# Mutating a minibinder against a DUF473 protein

A glutamate sits on a helix of the target, right beside a patch of leucine and isoleucine side chains, with a β-strand running nearby. The target is a DUF473 domain-containing protein from Methanococcaceae, possibly one domain of it, and the binder has 81 residues.

Target sequence: MKALALTGVGPYAISEIVKNHVKTLSLKNICNLLALESSNVGDFLFITNVSKEDVISGTEGLIVQVKNISINNQNGYSRSCDEIESIVGKVQVELLGYASCSNVVETGLMDPSVVILKAKSVYEL

Starting binder: HRELIREFERRLRRLDPGDTVRFRVYEYRPGTWHAEVVVRERGRVRLRFRHELDEGDDVELVLYLLFRLAERRLRRWRRAQ

Folding the sequences together gives this model.
Amino acid sequence: MKALALTGVGPYAISEIVKNHVKTLSLKNICNLLALESSNVGDFLFITNVSKEDVISGTEGLIVQVKNISINNQNGYSRSCDEIESIVGKVQVELLGYASCSNVVETGLMDPSVVILKAKSVYEL
Amino acid sequence: HRELIREFERRLRRLDPGDTVRFRVYEYRPGTWHAEVVVRERGRVRLRFRHELDEGDDVELVLYLLFRLAERRLRRWRRAQ
């Protein structure tokens, strides 16, 4: 099974997905934003707390289904009170099960990571 | 990154040749940088994305994100017509 990866996701967020089965994540990391940009409702994602560069065969995480996506600018202020704008991606996910990475598929230099997952760790929909 | 900007502007203009497309990397205030994409139709803004650049950010990756977001939004609008 192929899926785009969300990497570096905090352990608290992962535990909330496991506990509640549904959660909306707020993501600011550029690589995760590219994964969301490449995703649609109904697609599958692999979620791990491991950083993008450290994902390898055997890396464990969650397999989830995308229920909603939005990517928008948000306004805010820096610690020095300067106005800033940042792109924030929000993705509502539903837990499908646990998965381990069998392969990381190399994609374009700026493309998001694609992982191949072991079927025994993925529950049927 | 000037060449990358020209390439992204060219690729977006192909989707709607009558539109103007502008990417910028600019210092908003000392130490505060933004990357931005704006697409206009007959002077009216169709879309705008901005992202603060922190020191050490990969500017080209941020520009690519802006390009991908703009491309997806413009393609969606074309399908809705």

The binder's second helix lays L61, V62, Y64 and L65 across the target's I30, L33, L34 and M110, while its R68 forms a salt bridge with that glutamate, E37. The binder's third strand runs alongside target residues 84 to 87.

Every structure and outcome here is a computed prediction, not a laboratory measurement. Each variant is built on the working design, the best so far, and compared with it.

## F to H at position 49, R to E at position 72

For F to H at position 49 with R to E at position 72, the predicted call is worse. On the binder's third strand, H49 replaces a glancing contact with a hydrogen bond to the target's N73. On the helix, R72 hydrogen-bonds to the target's N40 and the backbone of E37, whereas E72 loses these bonds and brings negative charge near E37. Repulsion is a plausible cause, though neither mutation is tested alone.

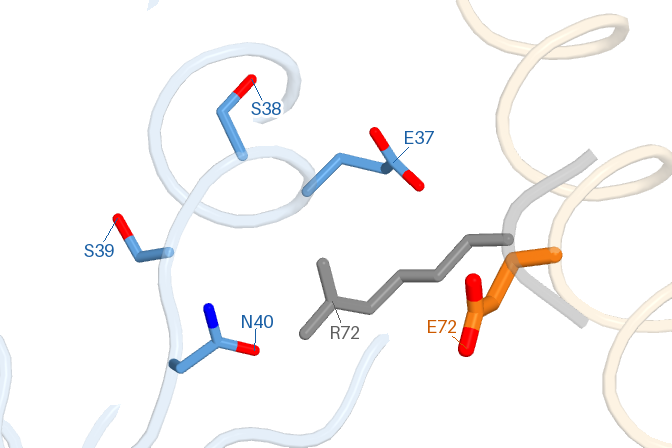
R to E at position 72 near target E37, S39 and N40, with the old side chain gray, the new one orange and target residues blue. These views use one predicted model apiece and draw its polar contacts as dashes; a bond that most other predictions lack is treated as absent in the text.

## L to H at position 65, R to N at position 73

Swapped into the working design, L to H at position 65 and R to N at position 73 severely impair predicted binding. The variant cannot be placed reliably on the target. L65 ordinarily nestles among the target's I30, L33 and L34, while the binder's R73 only grazes I71. A polar histidine probably suits that hydrophobic patch poorly, although the paired change leaves this unproven.

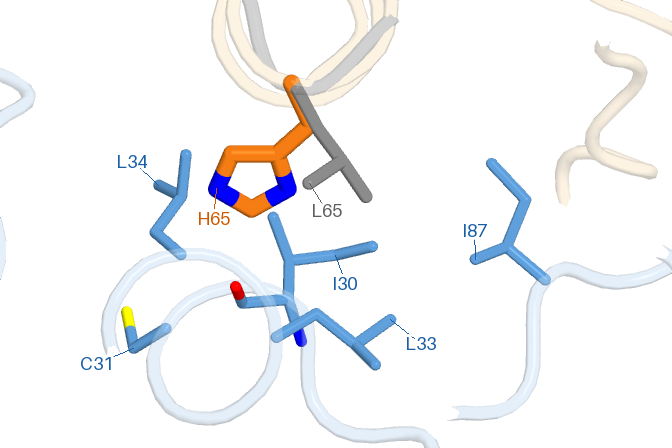
L to H at position 65, overlaid on the earlier design's pose, with target I30, L33 and L34.

## R to F at position 68

Were the binder to take on R to F at position 68, the expected result would be a large loss of binding. Phenylalanine still rests against the target's E37, but the arginine's salt bridge to it and hydrogen bond to S38 disappear. A new bond from binder R73 to target N72 does not compensate. An uncharged ring appears to be a poor neighbour for this carboxylate.

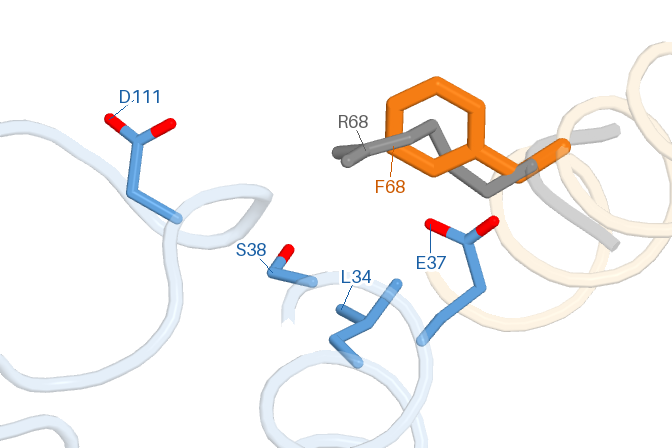
R to F at position 68 beside target L34, E37 and S38.

## E to P at position 52, R to K at position 68

The variant with E to P at position 52 and R to K at position 68 gains predicted affinity. Proline, which has no backbone NH, gives up the glutamate's backbone pairing with target E85 and its contact with I84, settling against S86 instead. K68 stays against E37 and keeps a positive charge, though without the salt bridge. Binder R73 also hydrogen-bonds to the target's N72 and I71 backbone.

These exchanges do not clearly explain the gain, and neither mutation can claim it alone. Both enter the working design.

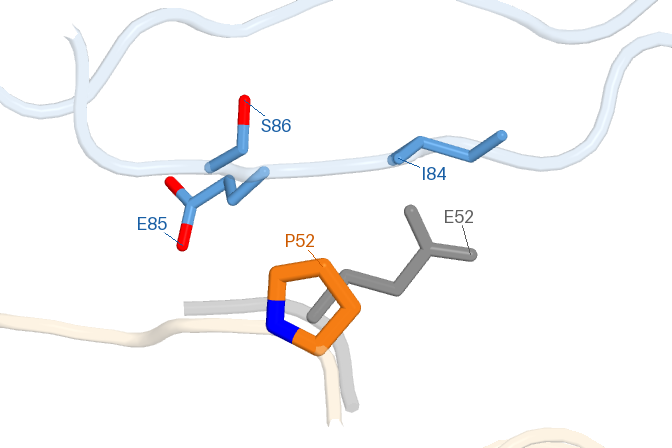
E to P at position 52 alongside target I84, E85 and S86.

## Y to K at position 28, K to F at position 68

Following Y to K at position 28 and K to F at position 68, the modelled complex is much less stable. Position 28, on the binder's first strand, only brushes the target with either residue. F68 touches E37, and R72 gains a salt bridge there, but Y64 loses the target's L34 and L65 loses I30. The earlier result with phenylalanine at 68 makes it the likelier cause.

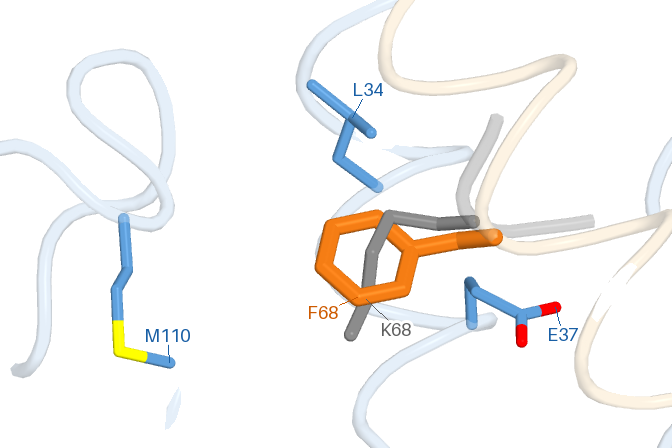
K to F at position 68 with target L34, E37 and M110.

## L to F at position 61, R to V at position 73

For L to F at position 61 with R to V at position 73, the computed call is worse. L61 fits against the target's I30, L34 and M110. Phenylalanine keeps M110 and reaches C31 but leaves the other two, and L65 also slips off I30. V73 gives up the arginine's hydrogen bonds to I71 and N72. Either the bulkier ring or the missing bonds could be responsible.

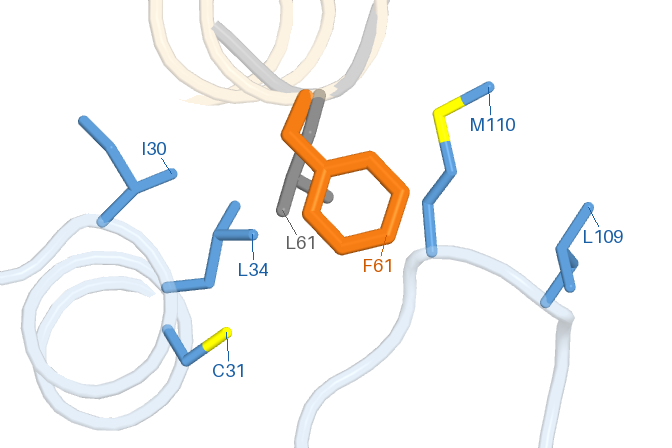
L to F at position 61 among target I30, C31, L34 and M110.

## R to K at position 50

Swapped into the working design, R to K at position 50 does not appreciably alter predicted binding. This strand residue trades a salt bridge with target E85 for simple contact, while its backbone hydrogen bond to target N73 persists. The salt bridge seems dispensable, perhaps because water competes for exposed charges.

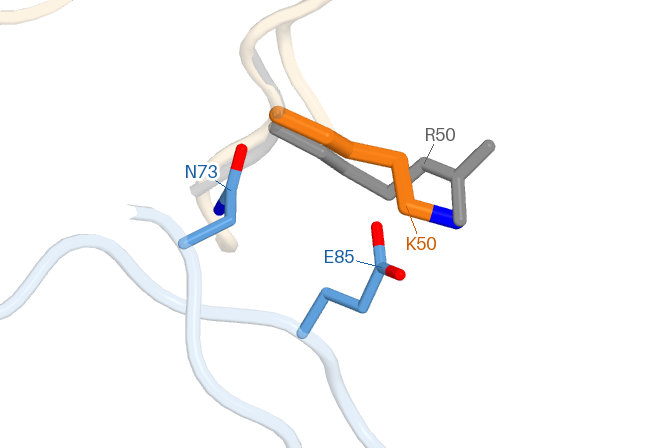
R to K at position 50 near target N73 and E85.

## D to E at position 54

Were the binder to take on D to E at position 54, no real change in binding would be expected. Neither acid makes lasting contact with the target from this loop, so the extra methylene has little to act on.

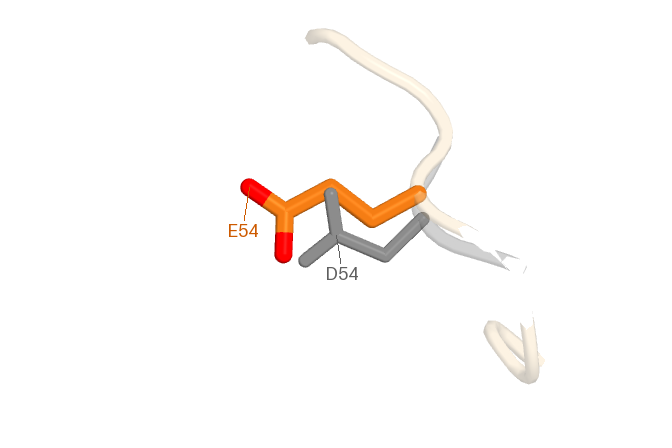
D to E at position 54, with no target residue close enough to draw.

## L to F at position 69

The variant with L to F at position 69 loses much of its predicted affinity. Leucine on the binder's helix meets the target's E37, I71 and I87, and phenylalanine keeps these while adding L33. However, H51 and V62 both lose the target's I30, and R72 loses its bond to N40. The larger ring probably wedges the surfaces apart, so a local gain in contact comes at its neighbours' expense.

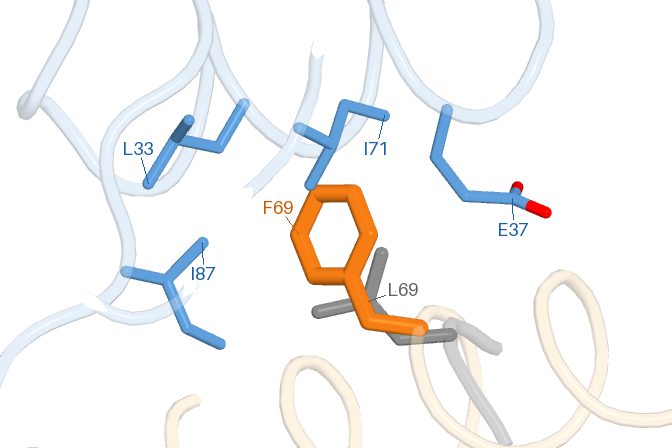
L to F at position 69 against target L33, E37, I71 and I87.

## R to V at position 73

Following R to V at position 73, the modelled complex is about equally stable. The hydrogen bonds to the target's N72 and I71 backbone vanish, while binder R72 exchanges its bond to the S39 backbone for a salt bridge with E37. Since valine is tolerated alone, the earlier loss with F61 and V73 probably comes from the phenylalanine.

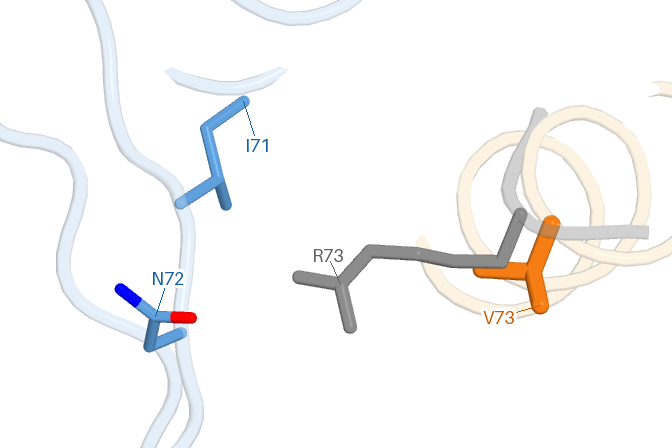
R to V at position 73 near target I71 and N72.

## R to F at position 50

For R to F at position 50, the predicted call is essentially no difference. The ring lies against the target's N73 and E85 in place of the salt bridge, and the backbone bond to N73 remains. That bond needs no particular side chain, which may explain why such different residues serve.

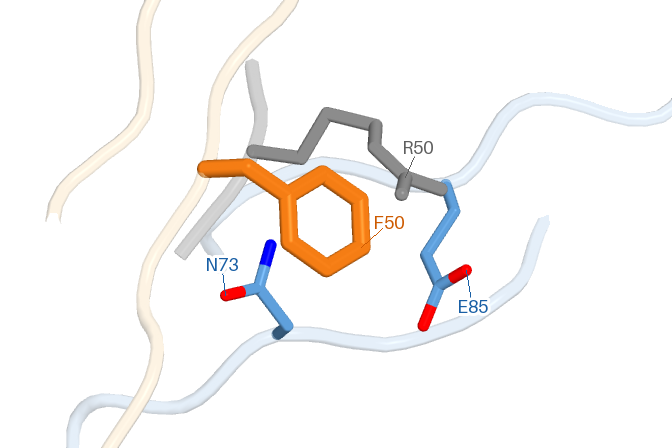
R to F at position 50 beside target N73 and E85.

## H to N at position 51

Swapped into the working design, H to N at position 51 boosts predicted binding. Histidine on the third strand touches the target's I30, S86 and I87 and hydrogen-bonds to the I87 backbone. Asparagine retains only the bond and contact with I87. Its smaller amide may satisfy that backbone with less crowding, though the contacts alone do not account for the gain. N51 is carried forward.

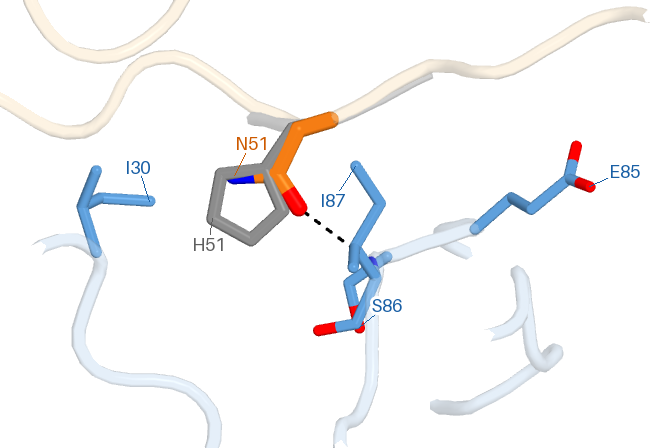
H to N at position 51 with target I30, S86 and I87.

## R to K at position 50, L to I at position 66

Were the binder to take on R to K at position 50 and L to I at position 66, predicted binding would stay much the same. Here lysine preserves both the salt bridge to target E85 and the backbone bond to N73. Helix position 66 only skims the target's I87 with either isomer, so little changes at the interface.

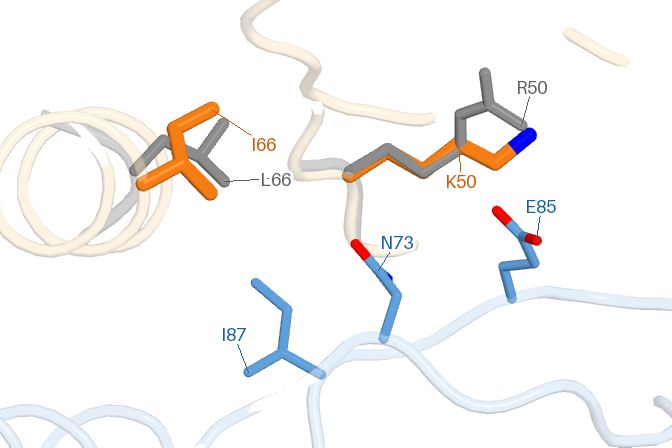
R to K at position 50 and L to I at position 66, with target N73, E85 and I87.

## R to D at position 42, R to K at position 50

The variant with R to D at position 42 and R to K at position 50 suffers a large drop in predicted affinity, and no dependable placement emerges. K50 has been tolerated before, which points to D42. Yet R42 lies in a binder loop without lasting target contact, so the contacts offer no explanation. The charge reversal might disturb the binder's own fold.

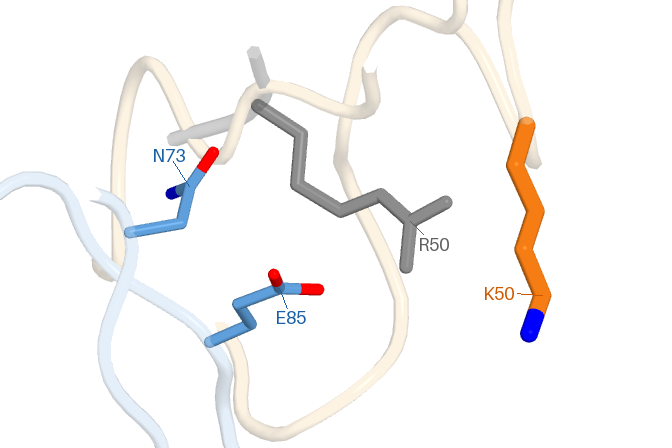
R to K at position 50, superimposed on the earlier design's pose, with target N73 and E85.

## T to K at position 32, R to L at position 50

Following T to K at position 32 and R to L at position 50, the modelled complex is about as stable as before. On the binder's second strand, K32 just reaches the target's D82, where threonine has no consistent contact. L50 drops the salt bridge but still leans on E85 and keeps the backbone bond to N73, again suggesting that charge is optional here.

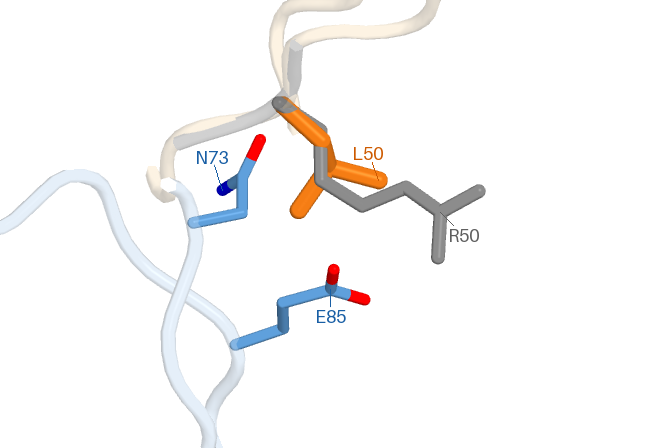
R to L at position 50 near target N73 and E85.

## P to Q at position 52, L to E at position 61

For P to Q at position 52 with L to E at position 61, the computed call is far worse. Glutamine leaves target S86 and restores the I84 contact and E85 backbone pairing of the starting design. E61 abandons the leucine's close fit with I30, L34 and M110, merely brushing I30 and L109. A carboxylate on this hydrophobic patch is the likelier problem, although removing the proline may contribute.

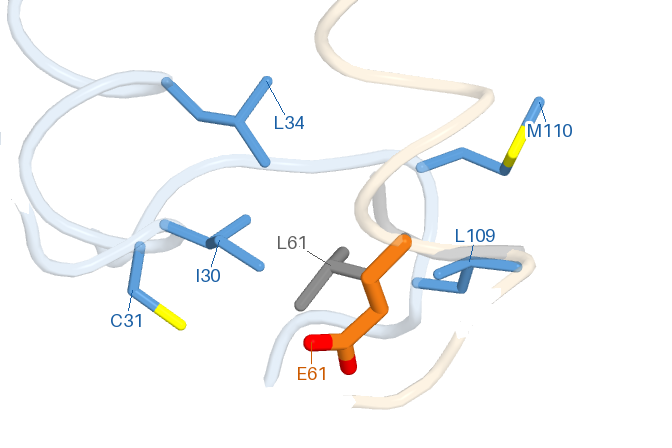
L to E at position 61 with target I30, L34, L109 and M110.

## R to K at positions 72 and 73

Swapped into the working design, R to K at positions 72 and 73 leaves predicted binding about the same. K72 keeps the hydrogen bond to the target's E37 backbone but loses those to S39 and N40, and K73 lets go of I71 and N72. A positive group near E37 may be enough, consistent with the poorer result for the variant carrying E72.

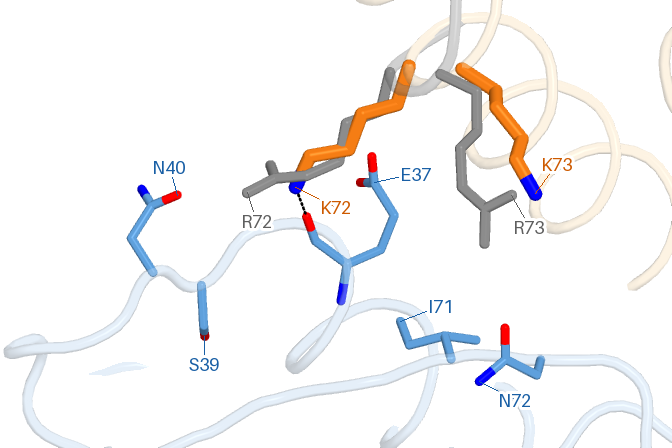
R to K at positions 72 and 73, with target E37, S39, N40, I71 and N72.

## The final design

The best design carries H to N at position 51, E to P at position 52 and R to K at position 68. Its interface is modelled with confidence, and its predicted binding is far better than that of the start.

Final binder: HRELIREFERRLRRLDPGDTVRFRVYEYRPGTWHAEVVVRERGRVRLRFRNPLDEGDDVELVLYLLFKLAERRLRRWRRAQ

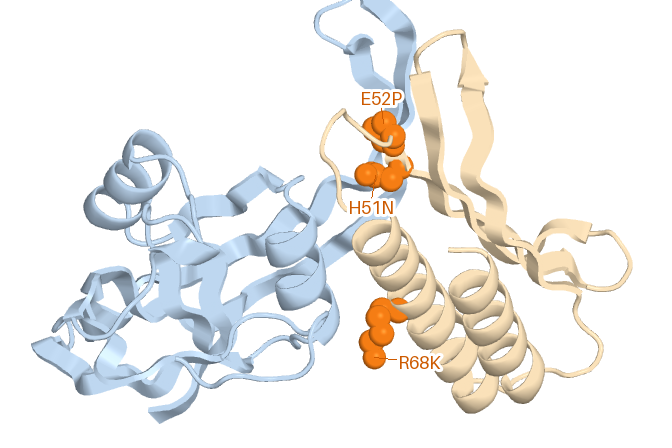
The final complex, with the target pale blue, the binder pale orange and the side chains that differ from the start as orange spheres.

## What this target wants from a binder

The predictions favor a helix that covers the target's I30, L33, L34 and M110 with the binder's L61, V62, Y64 and L65, while L69 reaches I71 and I87. Leucine appears to be the right size: variants with phenylalanine at 61 or 69 fare worse, as do the paired variants placing glutamate at 61 or histidine at 65.

Around the target's E37, they favor lysine or arginine at binder positions 68 and 72, and argue against phenylalanine at 68 and probably an acid at 72. Along the strand, they favor a compact asparagine at 51 bonding to the I87 backbone, with proline at 52 supported only in combination with K68.

Position 50 keeps its backbone bond to target N73 with charged, aliphatic or aromatic side chains, and position 73 can spare its hydrogen bonds. Distance from the interface is no guarantee of freedom, however: the predictions tolerate a conservative change at 54 but caution against aspartate at 42.